The target is a response regulator from an unclassified Duganella.

Target sequence: MHYNQGADCSPLAQCHSTGAKGNFMQPATPQPAGGSVELLGERPRRVIVLDDNEDVANILHDLLTVLGYEVSCHYSASAALAGITAFNPDVCISDLDMPKMNGFEFARAARAIPHSCHLLLIAHSGYDSPASQQAAFEAGFDKYLSKSASVESIIQSIGPSRFFSRD

Starting minibinder sequence: MSEEMEELLRRLEKLIRRIKRIERRYRRRGRGGGRPVKELNILYPMAEEAYKIIMRELRKRARKKQ

Every structure and every effect on binding described here comes from computation, not from experiment.

## Round 1: Arg61

In the computational model, does glutamate in place of the binder's Arg61 tighten or loosen the complex?

Result: Neither; the modelled complex is about as tight as before. The starting design has no reliable placement on the target, and Glu61, in the second helix, finds no lasting partner. The starting design remains the template, the best design so far, on which each new mutation is made.

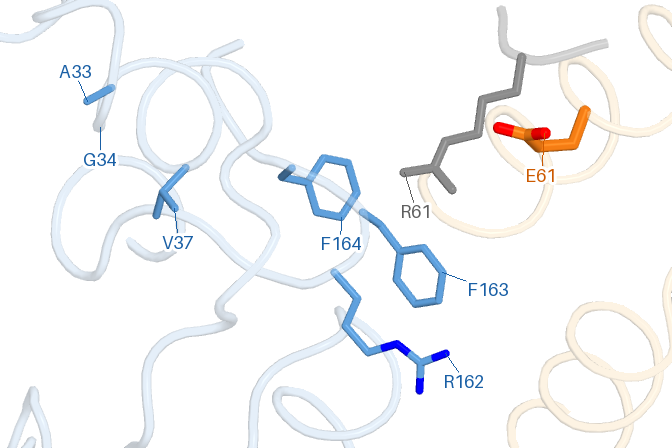
Glutamate (orange) in place of Arg61 (gray), with target residues including Arg162, Phe163 and Phe164 in blue. Throughout, dashed lines are the polar contacts of just the one model drawn; the text goes by what most predictions agree on, which may be fewer bonds.

## Round 2: Glu4 and Met5

True or false: aspartate in place of Glu4, with leucine in place of Met5, weakens predicted binding.

Result: False, predicted binding strengthens, and this becomes the template. The binder now takes a definite position, yet neither of these first-helix residues holds steadily to the target, so their contacts do not explain the gain.

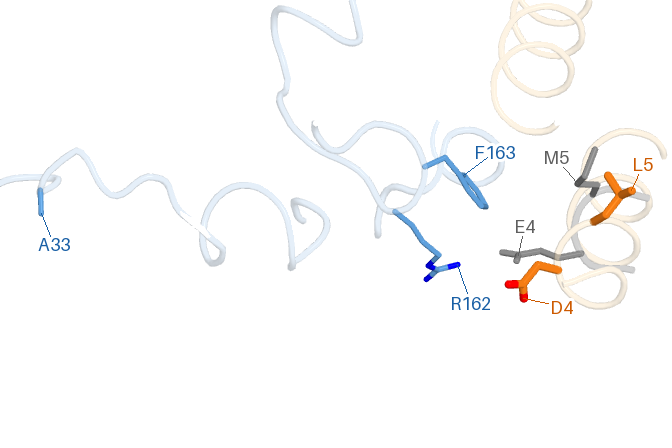
Aspartate and leucine in place of Glu4 and Met5, with target Ala33, Arg162 and Phe163.

## Round 3: Arg61

Is the variant with lysine in place of Arg61 a stronger or weaker binder than the template?

Result: Weaker, in the prediction, so arginine stays. In this template Arg61 hydrogen-bonds to the backbone of target Phe163; with lysine, the binder's placement becomes uncertain. The shorter side chain may keep the charge but miss that bond.

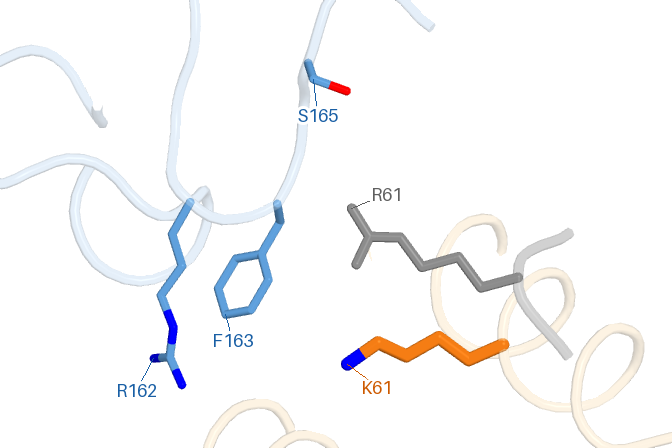
Lysine in place of Arg61, with target Arg162, Phe163 and Ser165.

## Round 4: Pro45

Does arginine in place of Pro45 reduce the binder's predicted affinity?

Result: No, it raises it greatly, and Arg45 joins the template. Neither residue engages the target steadily, but removing proline may let the second helix form and sit better. Binder Arg35 gains a salt bridge to target Asp97, while nearing the like-charged Lys147, and binder Ile42 settles against target Ser148. Binder Glu39, Ile53 and Ile54 leave target Val56, Val151 and Leu67, respectively.

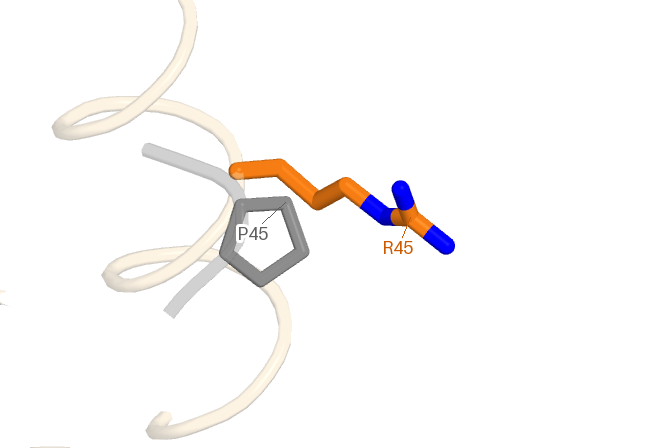
Arginine in place of Pro45, with no target residue near enough to show.

## Round 5: Leu15 and Arg61

Where does histidine in place of Leu15, with tyrosine in place of Arg61, belong: stronger binder, weaker binder, or no change?

Result: A far weaker predicted binder, so both are dropped. Leu15, in the first helix, lies against target Ile59, Asp62 and Leu63; histidine keeps only Asp62. Tyr61 grazes target Phe163, where Arg61 has no stable hold in this template. The binder shifts, and its Arg35 loses the salt bridge to target Asp95. Lost hydrophobic packing is a likely cause, though the mutations are not tested apart.

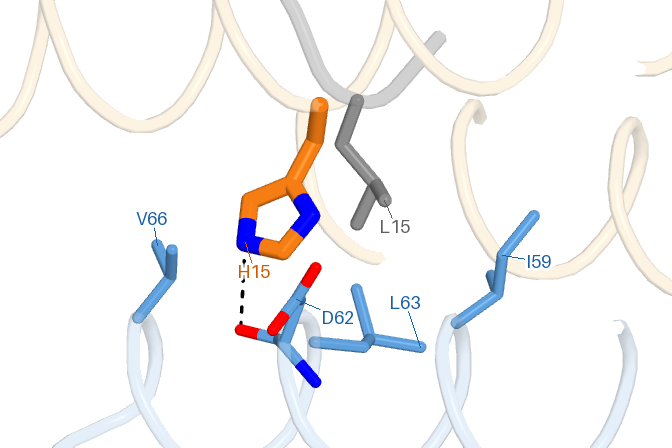
Histidine in place of Leu15, with target Ile59, Asp62, Leu63 and Val66.

## Round 6: Arg35

Does histidine in place of Arg35 tighten or loosen the modelled complex?

Result: Neither, and the template stands. Arg35, early in the second helix, forms salt bridges with target Asp95 and Asp97 but sits near the positive Lys147. Histidine gives up attraction and repulsion alike. Other contacts rearrange and may compensate: binder Glu39 trades target Lys147 for Val56, and binder Tyr26 meets target Asp55.

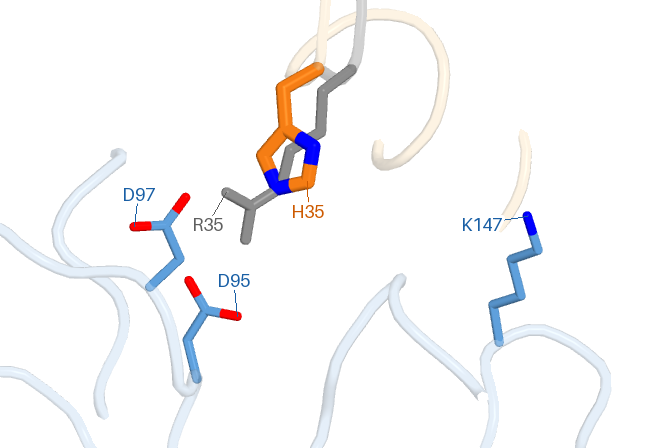
Histidine in place of Arg35, with target Asp95, Asp97 and Lys147.

## Round 7: Arg18 and Ile53

True or false: aspartate in place of Arg18, with threonine in place of Ile53, makes a weaker binder.

Result: False; computed binding barely shifts, and neither is kept. Position 18 loses its salt bridge to target Asp62, while position 53 leaves target Glu152 and only brushes Phe164. These contacts appear dispensable here.

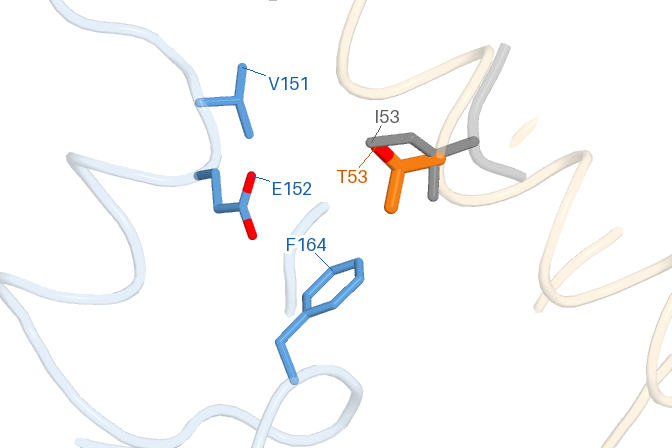
Threonine in place of Ile53, with target Val151, Glu152 and Phe164.

## Round 8: Glu49

Does threonine in place of Glu49 give a stronger or weaker binder than the template?

Result: Neither; it is predicted to be about on par, so Glu49 stays. Threonine still rests on target Val151 but lacks the hydrogen bond to its backbone. Relief of the repulsion from target Glu152 may offset that loss.

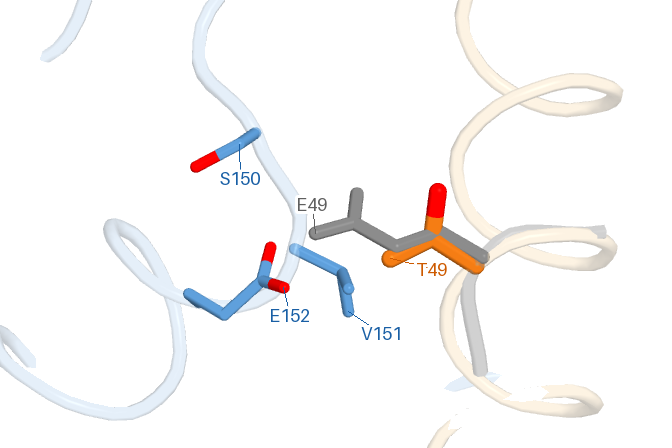
Threonine in place of Glu49, with target Ser150, Val151 and Glu152.

## Round 9: Ile19 and Met46

Does phenylalanine in place of Ile19, with serine in place of Met46, reduce predicted affinity?

Result: Yes, sharply, and both are discarded. In the template, Ile19 meets target Ile59, and Met46 reaches from the second helix to target Leu63 and Ile154. The variant has no dependable placement. Phenylalanine may crowd the interface, or serine may leave a hollow; this round cannot tell which.

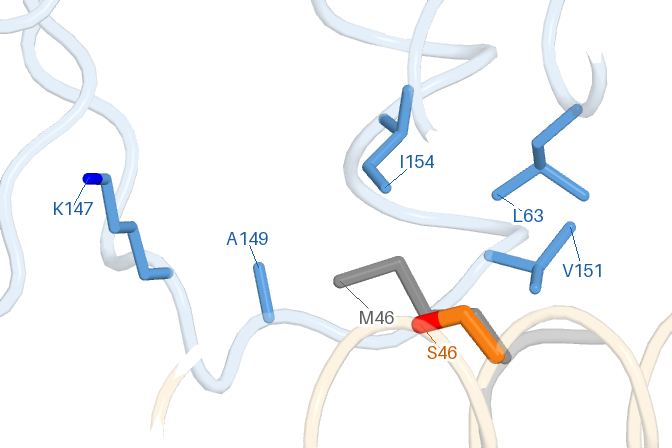
Serine in place of Met46, with target Leu63, Lys147, Ala149, Val151 and Ile154.

## Round 10: Ile42

Which bin takes threonine in place of Ile42: stronger binder, weaker binder, or no change?

Result: No change in predicted binding, so Ile42 remains. Threonine preserves the packing against target Lys147 and Ser148 and adds a hydrogen bond to the Lys147 backbone. That bond may merely repay the cost of taking a hydroxyl out of water.

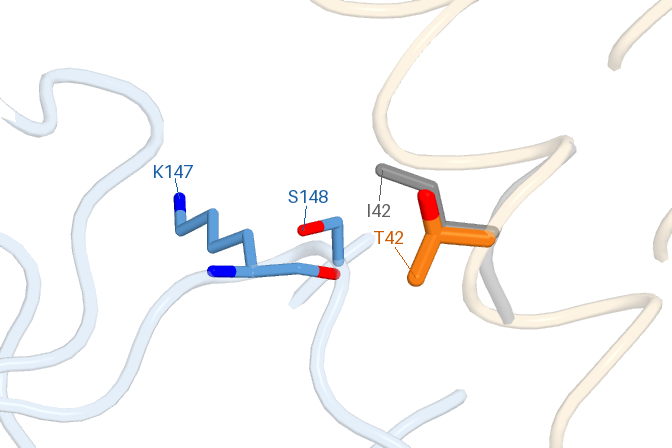
Threonine in place of Ile42, with target Lys147 and Ser148.

## Round 11: Met46 and Ile53

In the model, does glutamine in place of Met46, with leucine in place of Ile53, tighten or loosen the complex?

Result: It tightens the modelled complex, and both enter the template. Gln46 exchanges methionine's contacts with target Leu63 and Ile154 for packing against Val151 and hydrogen bonds to the backbone of Lys147 and Ala149. Leu53 keeps target Phe164 and swaps Glu152 for the hydrophobic Val151. Glutamine has roughly methionine's reach, with an amide that plausibly suits this loop's backbone, but either mutation could supply the gain.

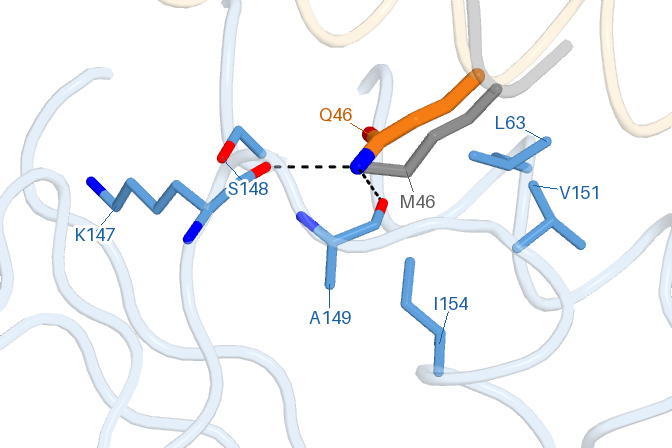
Glutamine in place of Met46, with target Leu63, Lys147, Ala149, Val151 and Ile154.

## Round 12: Ile19 and Ala50

True or false: leucine in place of Ile19, with asparagine in place of Ala50, weakens predicted binding.

Result: True, by a wide margin, and the template is retained. Ile19 rests on target Ile59, while Ala50 skims target Leu63, Leu67 and Val151. The variant cannot be placed with confidence. A larger, polar residue probably fits that greasy patch poorly, though the altered branching at position 19 could also matter.

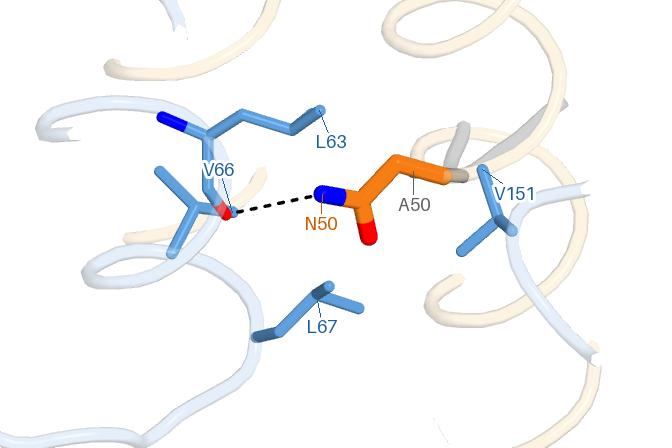
Asparagine in place of Ala50, with target Leu63, Val66, Leu67 and Val151.

## Round 13: Leu8

With alanine in place of Leu8, is the binder stronger or weaker than the template?

Result: Stronger, as computed, and Ala8 is carried forward. Leucine presses from the first helix against target Val66 and Phe163, which alanine hardly reaches. Meanwhile binder Asp4, Ala50 and Ile54 gain packing against target Phe163, Val151 and Phe164, respectively. Less bulk here may let both helices settle closer.

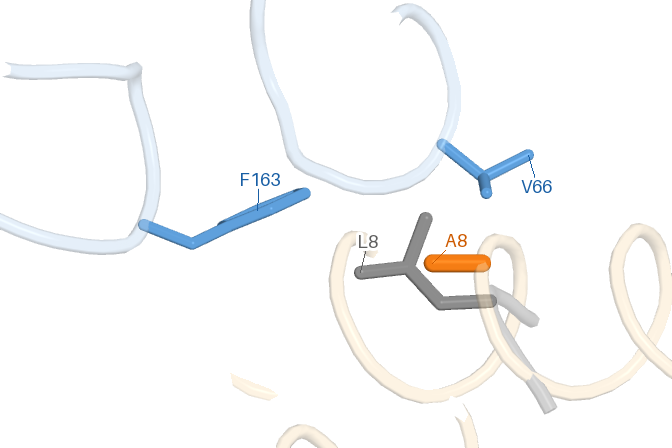
Alanine in place of Leu8, with target Val66 and Phe163.

## Round 14: Ile42

Does asparagine in place of Ile42 reduce the expected affinity?

Result: No, it leaves it about as is, and Ile42 stays. Isoleucine now contacts only target Ser148; asparagine adds Lys147, and binder Gln46 picks up target Ile154. As with threonine, this position seems to accept a polar residue without benefiting.

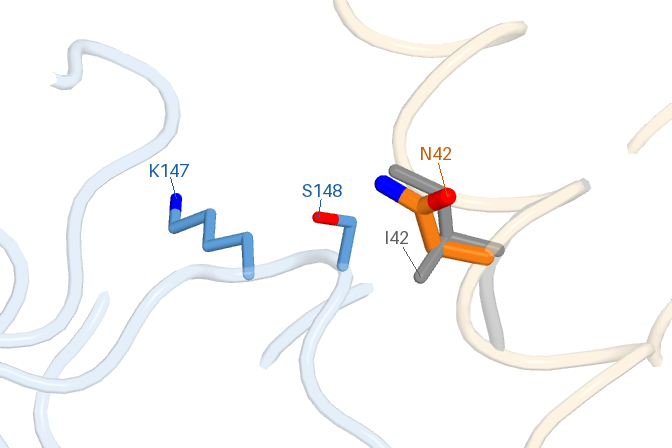
Asparagine in place of Ile42, with target Lys147 and Ser148.

## Round 15: Pro36 and Glu57

Stronger binder, weaker binder, or no change: which describes threonine in place of Pro36 with leucine in place of Glu57?

Result: No change is predicted, and neither is adopted. Thr36 turns a glancing contact with target Asn53 into a hydrogen bond, to no evident advantage. Leu57 leans on target Phe164, as glutamate does.

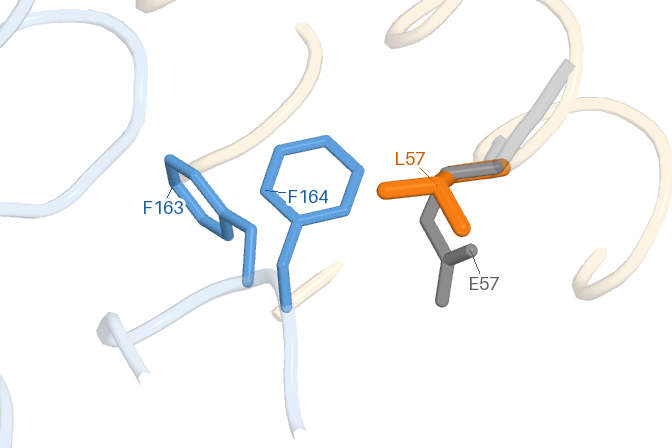
Leucine in place of Glu57, with target Phe163 and Phe164.

## Round 16: Glu57

Does alanine in place of Glu57 tighten or loosen the modelled complex?

Result: Neither, so the template is unchanged. Alanine gives up most of the contact with target Phe164, suggesting that packing from this spot late in the second helix contributes little.

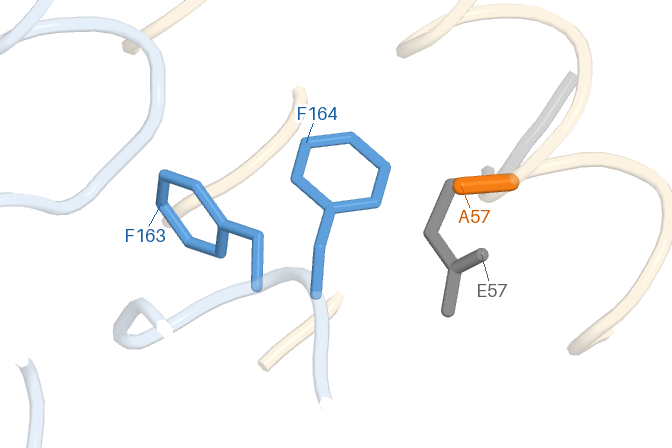
Alanine in place of Glu57, with target Phe163 and Phe164.

## Round 17: Arg18 and Pro36

True or false: leucine in place of Arg18, with alanine in place of Pro36, makes a weaker binder.

Result: False; predicted binding hardly moves, and neither is kept. The salt bridge to target Asp62 again disappears without apparent cost. Ala36, like proline, only grazes target Asn53, and binder Met1 gains contact with target Phe163.

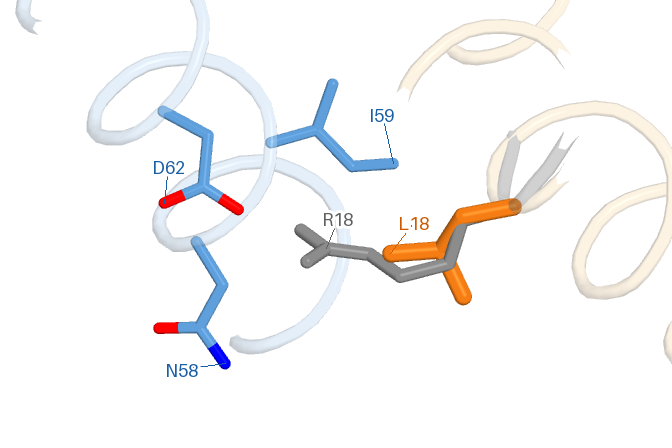
Leucine in place of Arg18, with target Asn58, Ile59 and Asp62.

## What does this target want?

The best design comes from round 13 and is predicted to bind far better than the start, with a confidently modelled interface. It carries Asp4, Leu5, Ala8, Arg45, Gln46 and Leu53.

Final sequence: MSEDLEEALRRLEKLIRRIKRIERRYRRRGRGGGRPVKELNILYRQAEEAYKLIMRELRKRARKKQ

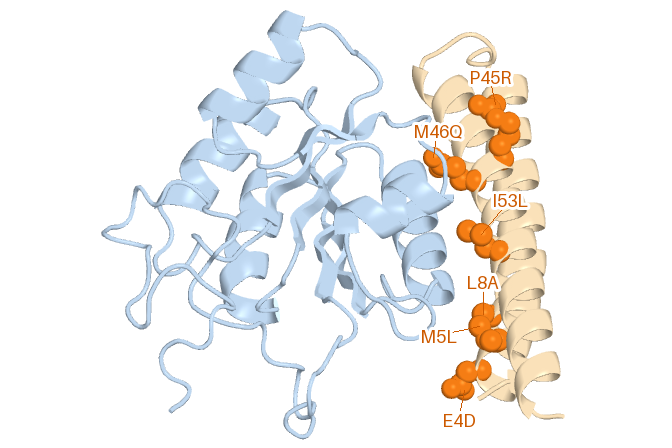
The final complex, with the target pale blue, the binder pale orange and side chains that differ from the start as orange spheres.

The predictions favor aliphatic side chains against the target's hydrophobic helix: binder Leu15, Ile19 and Leu43 cover target Val56, Ile59, Leu60 and Leu63. Binder Leu5, Leu53 and Ile54 likewise meet the rings of target Phe163 and Phe164. Small residues seem to help this fit, with alanine favored at binder position 8 and probably at 50.

In the second helix, the predictions strongly favor arginine over proline at 45, apparently for an indirect structural reason. They also favor Gln46, tested only alongside Leu53, for bonding to the target's loop backbone, and arginine over lysine at 61, near the backbone of target Phe163. Salt bridges from binder positions 18 and 35 appear optional, and added hydrogen bonds at 36 and 42 bring no evident gain.

The combinations to avoid are His15 with Tyr61, Phe19 with Ser46, and Leu19 with Asn50. Each puts a polar side chain where the binder faces target Leu63, which suggests keeping that patch's cover largely hydrophobic unless a polar group can reach a partner, as Gln46 does.